Scientist: The target is Peptidase A2 domain-containing protein.

Target sequence: MGTFRYPIVVYDPEGKNKREIQALVDTGATYTWIPRPILEDLGYRPSFKQRLRLADGNIIVRDGCEAVVEIDGARRTTVVIFGDPDSEALLGAVTLEQFSLAPDPVTKRLIPVEALLMGFLNRPS

Starting binder: DEEVTPEEIERVLRLLREALRAFVEEMRRRGVPPERLEEFRRFMEEKIRRARESGRGEKFVLIFRHLPGLEPSPRQRRKPAEFLFALVAAQ

The two are predicted to dock like this:
């Protein structure tokens, strides 16, 4: 279900420099993950450790920070986890809720949460 | 504190059902036909039930803990619950 890519923009803390990346929409991930080189190149440094439960039940600890992210023109500060250098960026559930967006499985786009719910209500039986 | 308890899972599931009832009532007031509302209610109840049986309740607690307005209040519970609805419905 959450296996399509979506463009997001990550800004440096001052909003001067930015990187546009493709993130895999993954509601199975609580948090958004961004490869460490991308965050470090924008000047982010770890500010906390985050305990994470993986799909297999294992617990890991990863570096995290708050980063400025833009989705469809809206810009918000969100928690991000520093991912391995060669990993995919993931757009996680907490970030999506902050933007009030949900994945539409039919169109493979992010749409407002209320629009998704109204879509279920208006489906022909 | 860091571990999700069965009590937390049941609480989140109750909040989802309360929000479902409130959402259905709001849609009823907006004129959505009762037959459509009953179909939607059944659809969402089944999705919530399957999420519980598949063990996804822990995931929803973890997500819910980090959403704005985690402390229960009538105004704050609705938006986070609607987001969780959307995730459950998309399963």
């Amino acid at each position: 279900m959450g296996t399509f890519r979506y463009p997001i923009v990550v800004y440096d803390p001052e909003g001067k420099n930015k990187r546009e990346i493709q993130a895999l929409v993954d509601t199975g991930a609580t948090y958004t993950w961004i490869p460490r080189p991308i965050l470090e190149d924008l000047g982010y440094r770890p500010s906390f450790k985050q305990r994470l439960r993986l799909a297999d039940g294992n617990i890991i600890v990863r570096d995290g920070c708050e980063a400025v992210v833009e989705i469809d023109g809206a810009r918000r500060t969100t928690v991000v986890i520093f991912g391995d250098p060669d990993s995919e960026a993931l757009l996680g559930a907490v970030t999506l809720e902050q933007f009030s967006l949900a994945p539409d499985p039919v169109t493979k786009r992010l749409i407002p949460v209320e629009a998704l719910l109204m879509g279920f209500l208006n489906r022909p039986s | 504190d860091e571990e999700v308890t069965p009590e937390e899972i049941e609480r989140v599931l109750r909040l989802l059902r309360e929000a479902l009832r409130a959402f259905v009532e709001e849609m009823r007031r907006r004129g959505v036909p009762p037959e459509r509302l009953e179909e939607f209610r059944r659809f969402m109840e089944e999705k919530i039930r399957r999420a519980r049986e598949s063990g996804r309740g822990e995931k929803f607690v973890l997500i819910f803990r980090h959403l704005p307005g985690l402390e229960p209040s009538p105004r704050q519970r609705r938006k986070p619950a609607e987001f969780l609805f959307a995730l459950v419905a998309a399963q």

Colleague: The structures and binding effects here are model predictions, so experiments might show something different.

Scientist: Do V32A and F85L together make a better or a worse binder?

Colleague: A far better one, as predicted, and it becomes the parent sequence. In the binder's helix 4, F85 has no steady partner, whereas leucine rests against target L117, a suitably hydrophobic neighbour. Binder loop position 32 makes no lasting contact either way, though this variant cannot separate the two substitutions.

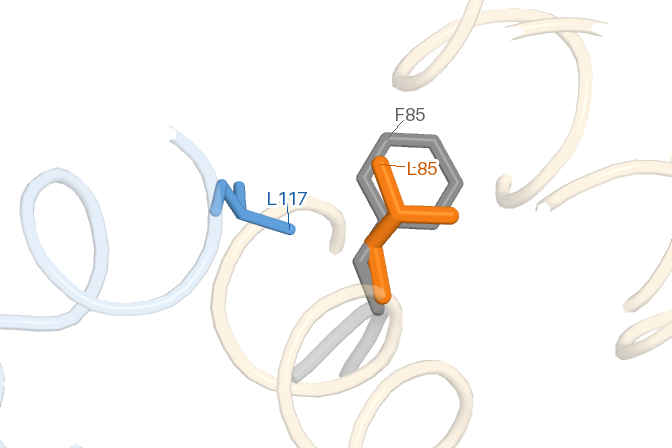
F85L beside target L117, with the old side chain gray, the new one orange and target residues blue. Throughout, dashed lines are the polar contacts of just the one model drawn; the text counts only contacts that most of the models share.

Scientist: Would M27I help or hurt the interaction?

Colleague: It is predicted to hurt. From helix 1, the binder's M27 reaches target M118 and L121, while isoleucine keeps only M118. Binder L37 also loses target L121. Methionine's length and flexibility probably matter as well as its hydrophobicity.

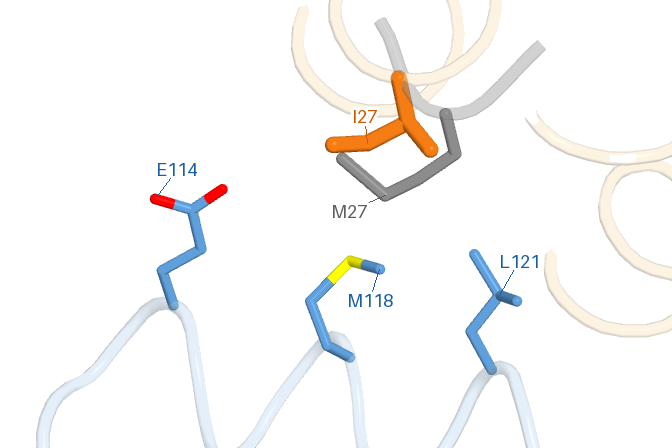
M27I with target E114, M118 and L121.

Scientist: Is binding preserved, improved or reduced following F23Q and L87I?

Colleague: Greatly reduced, the predictions say, with no reliable bound structure. In the parent sequence, F23 lies against target L117 and M118, and L87 against target T27. Polar glutamine may suit that hydrophobic patch poorly, but either substitution could be responsible.

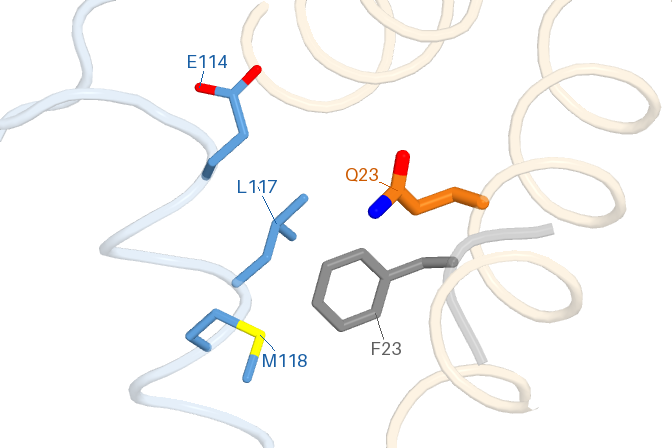
F23Q with target E114, L117 and M118.

Scientist: Would R30Y be a step backward?

Colleague: Yes, predicted binding worsens sharply. The binder's R30, in helix 1, forms a salt bridge with target E114. Tyrosine removes the charge and adds a rigid ring. Either might matter, but the complex becomes too uncertain to say which.

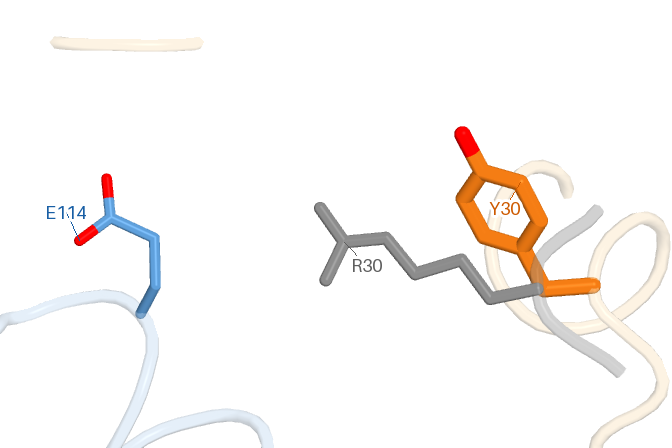
R30Y with target E114.

Scientist: Does the M27Q, F60Y, K79R variant show enhanced affinity over the parent sequence?

Colleague: No, its computed affinity is much diminished, and its placement is unclear. Glutamine puts a polar amide where methionine meets target M118 and L121, a plausible cost. In the parent sequence, F60 has no steady contact and K79 only grazes target E97, Q98 and S100, but their replacements could contribute too.

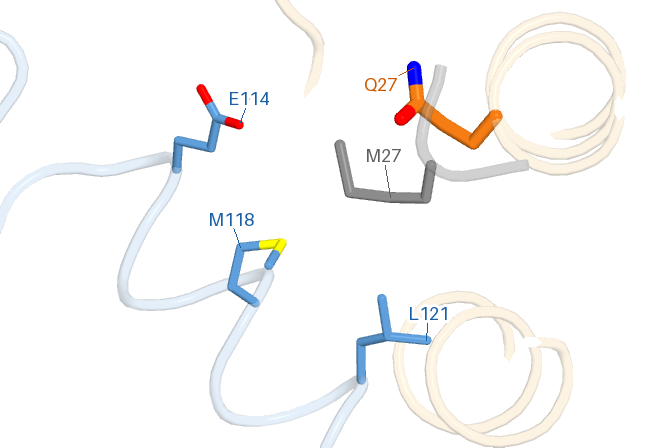
M27Q laid onto the parent's pose, with target E114, M118 and L121.

Scientist: Is the binder better or worse with F23R, H66W and A90I?

Colleague: Far worse in the predictions, which find no convincing arrangement. Arginine brings charge to the position facing target L117 and M118. Tryptophan enlarges a helix 3 residue that sits against target T30 and Y31, and isoleucine adds bulk beside target P105. Misplaced charge and crowding are both possible causes.

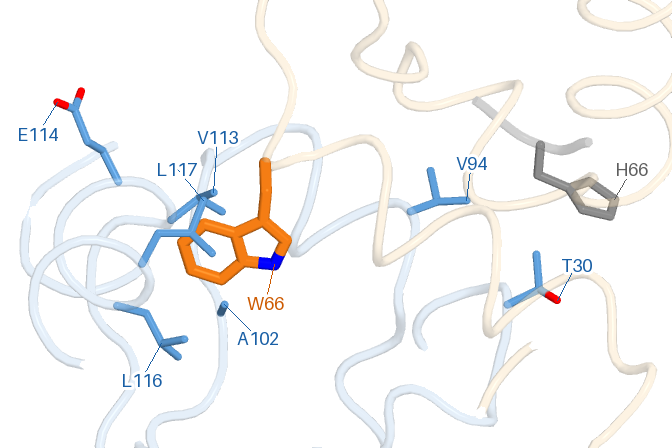
H66W laid onto the parent's pose, with target residues including T30, V94 and V113.

Scientist: Would F43Q with Q76H help or hurt?

Colleague: Hurt modelled binding, and badly. The binder's F43, in helix 2, makes an aromatic contact with target F120 that glutamine does not keep. Binder position 76 has no steady partner before or after, so I suspect the lost ring, although it isn't tested alone.

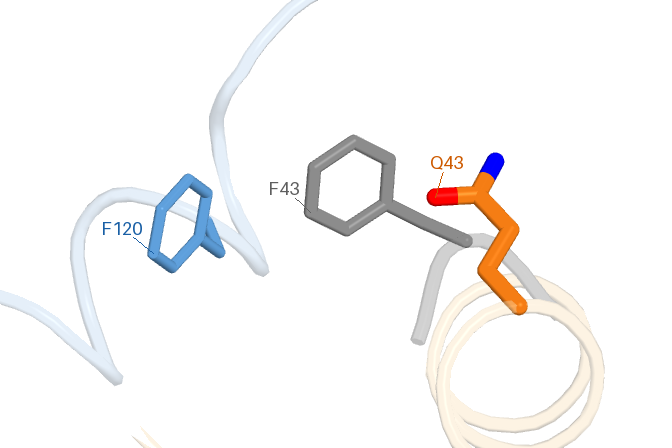
F43Q with target F120.

Scientist: What happens to binding following K79S and A86G?

Colleague: It is predicted to fall steeply. Serine gives up lysine's light contacts around target E97. The binder's A86 sits against target L117, while glycine only skims V113 and L117, and binder F83 loses target V113. Glycine may also loosen helix 4, though the two substitutions' effects are entangled.

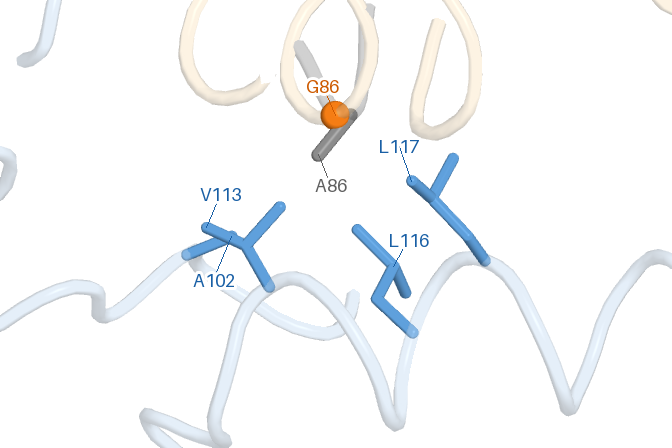
A86G with target A102, V113, L116 and L117.

Scientist: Would F40W, E82F and A90N set the binder back?

Colleague: Yes, computed binding worsens. Binder W40 keeps target F120 and L121, and F82 sits more firmly on target L117. Binder N90 keeps target P105, reaches F120 and hydrogen bonds to the P103 backbone. Those gains don't explain the result, though binder F43 loses target F120, which might outweigh them.

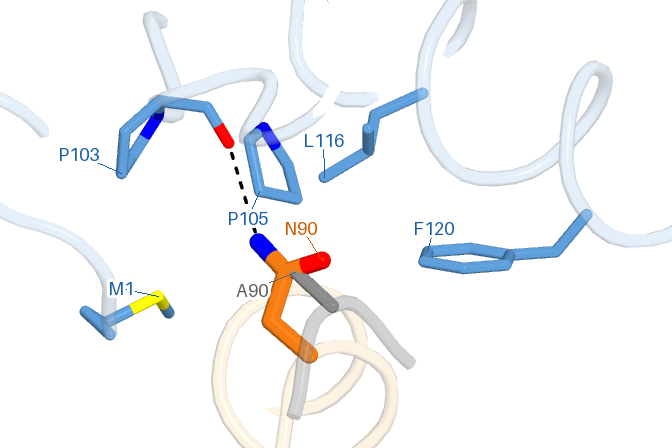
A90N with target residues including P103, P105 and F120.

Scientist: Do R56E and L85F enhance affinity?

Colleague: No, expected affinity is diminished. Binder position 56 has no lasting contact either way. The restored phenylalanine trades target L117 for L96, E97, L101, A102 and V113, and the binder shifts, separating its F43 from target F120 and its R30 from target E114. This suggests leucine fits position 85 better, although R56E clouds the comparison.

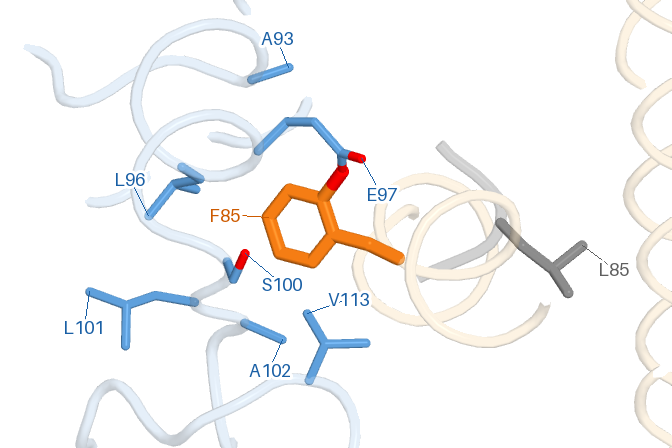
L85F with the old binder laid onto the new pose, showing target residues including L96, E97, L101 and V113.

Scientist: Can you assess whether A86E makes a better or a worse binder?

Colleague: A much worse one, by prediction. The binder moves, and position 86 goes from a small nonpolar contact with target L117 to a glutamate close against target E97. The like charges probably repel. Binder F83 also leaves target A93 and L96.

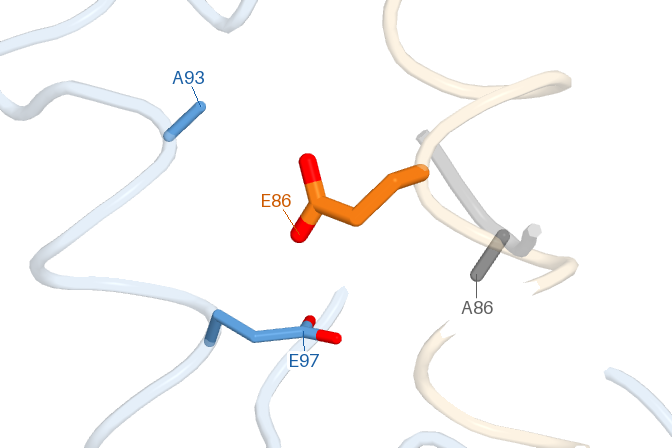
A86E with the old binder laid onto the new pose, showing target A93 and E97.

Scientist: Would K79Q help or hurt?

Colleague: Hurt, according to the predictions. Where lysine only brushes the target, glutamine hydrogen bonds to target S100 and the E97 backbone, so the contacts alone don't account for it. Perhaps a positive charge near acidic E97 is worth more than those bonds.

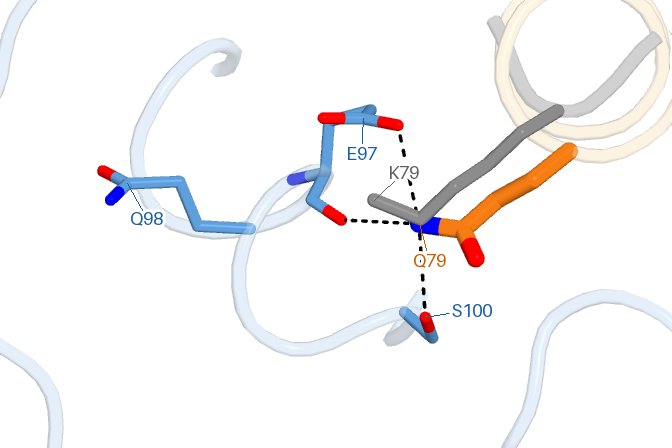
K79Q with target E97, Q98 and S100.

Scientist: Is binding preserved, improved or reduced with M27K, K79Y and A89L?

Colleague: Strongly reduced, as modelled. Binder K27 abandons target M118 and L121 for a salt bridge with E114, while binder R30 loses its own bridge there. The binder's Y79 finds no steady partner, and L89 adds target L116 to alanine's F120 contact. Trading hydrophobic contacts for an ion pair looks costly, but the blame may be shared.

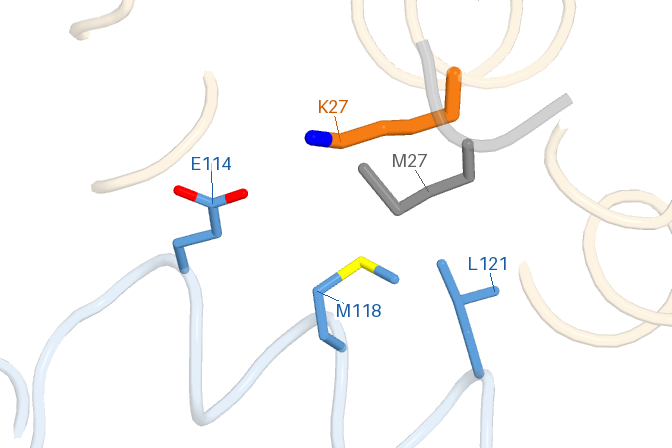
M27K with target E114, M118 and L121.

Scientist: Would F23E, R30K and K79L be a step backward?

Colleague: Yes, a large one in predicted binding, with no trustworthy complex to inspect. Glutamate replaces the ring covering target L117 and M118, near acidic E114. Lysine keeps the charge at binder position 30 with less reach, and leucine removes it at 79. Position 23 seems to dislike polar replacements, though they always come with other substitutions.

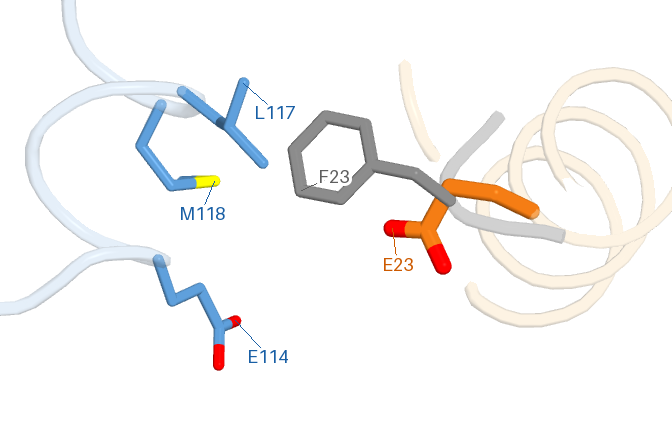
F23E laid onto the parent's pose, with target E114, L117 and M118.

Scientist: Does the F43Y, A86V, A90W variant show enhanced affinity?

Colleague: No, predicted affinity drops greatly. Binder Y43 loses target F120. Meanwhile V86 extends from target L117 to V113 and L116, and W90 adds target L116 to P105. The binder shifts, parting its M27 from target M118 and its L85 from target L117. The added bulk may gain local contacts at the expense of overall fit.

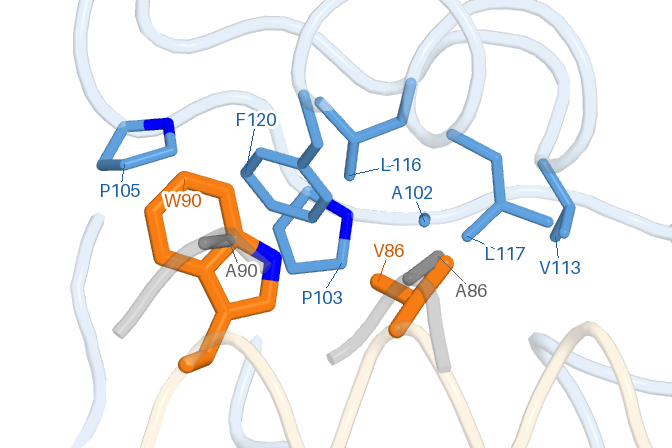
A90W and A86V with target residues including P105, V113, L116 and L117.

Scientist: Does A90V alone make the binder better or worse?

Colleague: Worse, as computed. Alanine nestles against target P105, whereas valine only grazes target A93 in a repositioned complex. Binder F23 loses target M118, and F43 loses target F120, despite new contacts elsewhere. Even a modestly larger, branched side chain seems hard to accommodate.

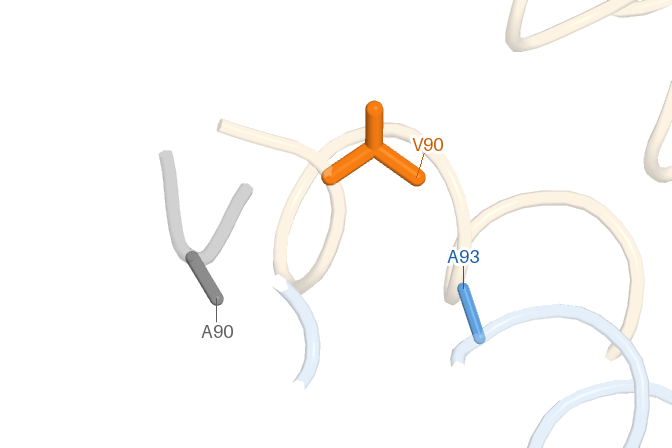
A90V with the old binder laid onto the new pose, showing target A93.

Scientist: Would P80F help or hurt the interaction?

Colleague: It is predicted to help, and this becomes the parent sequence. Proline scarcely reaches target E97, while phenylalanine lies against it, plausibly along the nonpolar part of the side chain. Binder I63 takes over target V94 and E97 from binder L67, and E58 gains a salt bridge with target R53. Removing proline might also steady helix 4.

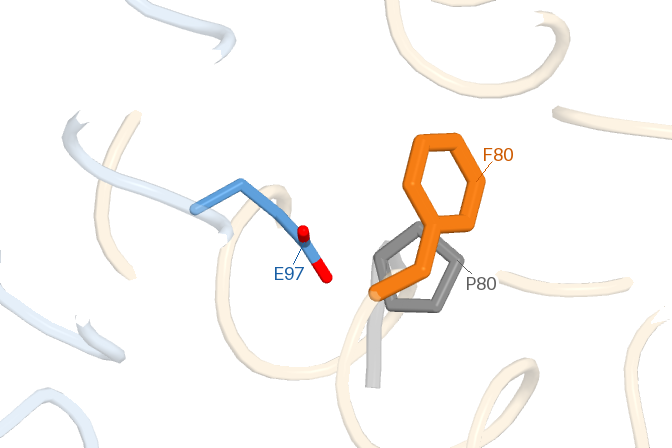
P80F with target E97.

Scientist: Is binding preserved, improved or reduced following E71S, E82L and A90S?

Colleague: Improved in the predictions, so all three join the parent sequence. The contacts offer little explanation. Binder loop position 71 still has no steady partner, L82 lightly touches target E114 as well as V113 and L117, and S90 brushes target L116 as well as F120. Removing negative charge near target E114 might help, but no substitution is isolated. Binder R30 loses its bridge to E114, so that bridge appears dispensable here.

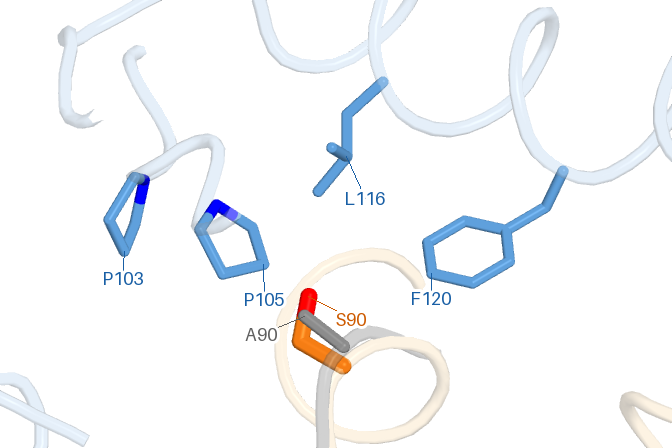
A90S with target P103, P105, L116 and F120.

Scientist: Would K79H with A86L be a step backward?

Colleague: Yes, expected binding is far worse, and the binder has no dependable placement. In the current parent sequence, K79 forms a salt bridge with target E97 and hydrogen bonds to the E97 and Q98 backbones, while A86 fits against target V113. Shorter, mostly neutral histidine may forfeit those bonds, and leucine may crowd a tight space.

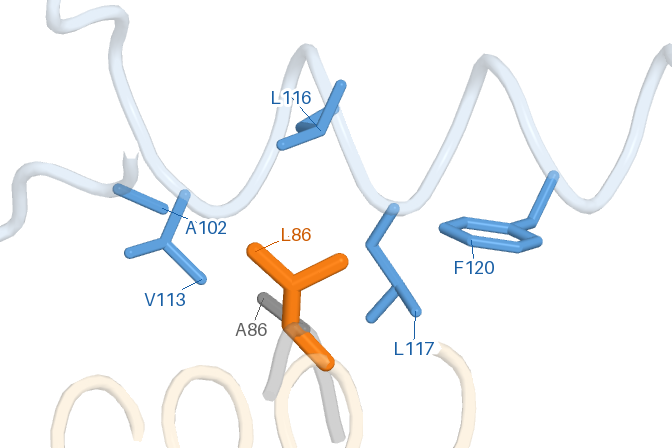
A86L with target residues including V113, L116 and L117.

Scientist: Which design is best overall?

Colleague: The one carrying V32A, E71S, P80F, E82L, F85L and A90S. It is predicted to bind far better than the starting binder, with a confidently modelled interface.

Final sequence: DEEVTPEEIERVLRLLREALRAFVEEMRRRGAPPERLEEFRRFMEEKIRRARESGRGEKFVLIFRHLPGLSPSPRQRRKFALFLLALVASQ

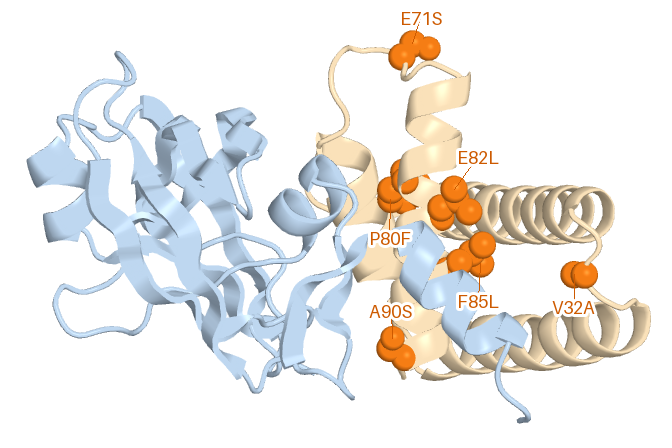
The whole final complex, with the target pale blue, the binder pale orange and side chains that differ from the start as orange spheres.

Scientist: What does this target want from a binder?

Colleague: The predictions favor hydrophobic cover for the target's L117, M118, F120 and L121, supplied by binder F23, M27, L37, F40, F43, L85 and A89. They support flexible methionine at 27 and, from combined substitutions only, phenylalanine at 23 and 43 and leucine at 85.

Around the target helix bearing A93, V94 and E97, they favor nonpolar binder I63, F80 and F83, with K79 supplying a positive charge for E97. Binder H66 meets target Y31 and V94, L87 meets target T27, and E58 pairs with target R53. Binder positions 86 and 90 do best small, with alanine at 86 and alanine or serine at 90.

The predictions argue against polar or charged replacements on the hydrophobic face, tyrosine at binder position 30, an acid beside target E97, and probably glycine or extra bulk at binder position 86. They also favor preserving the overall fit, since several variants gain new contacts and still lose predicted affinity.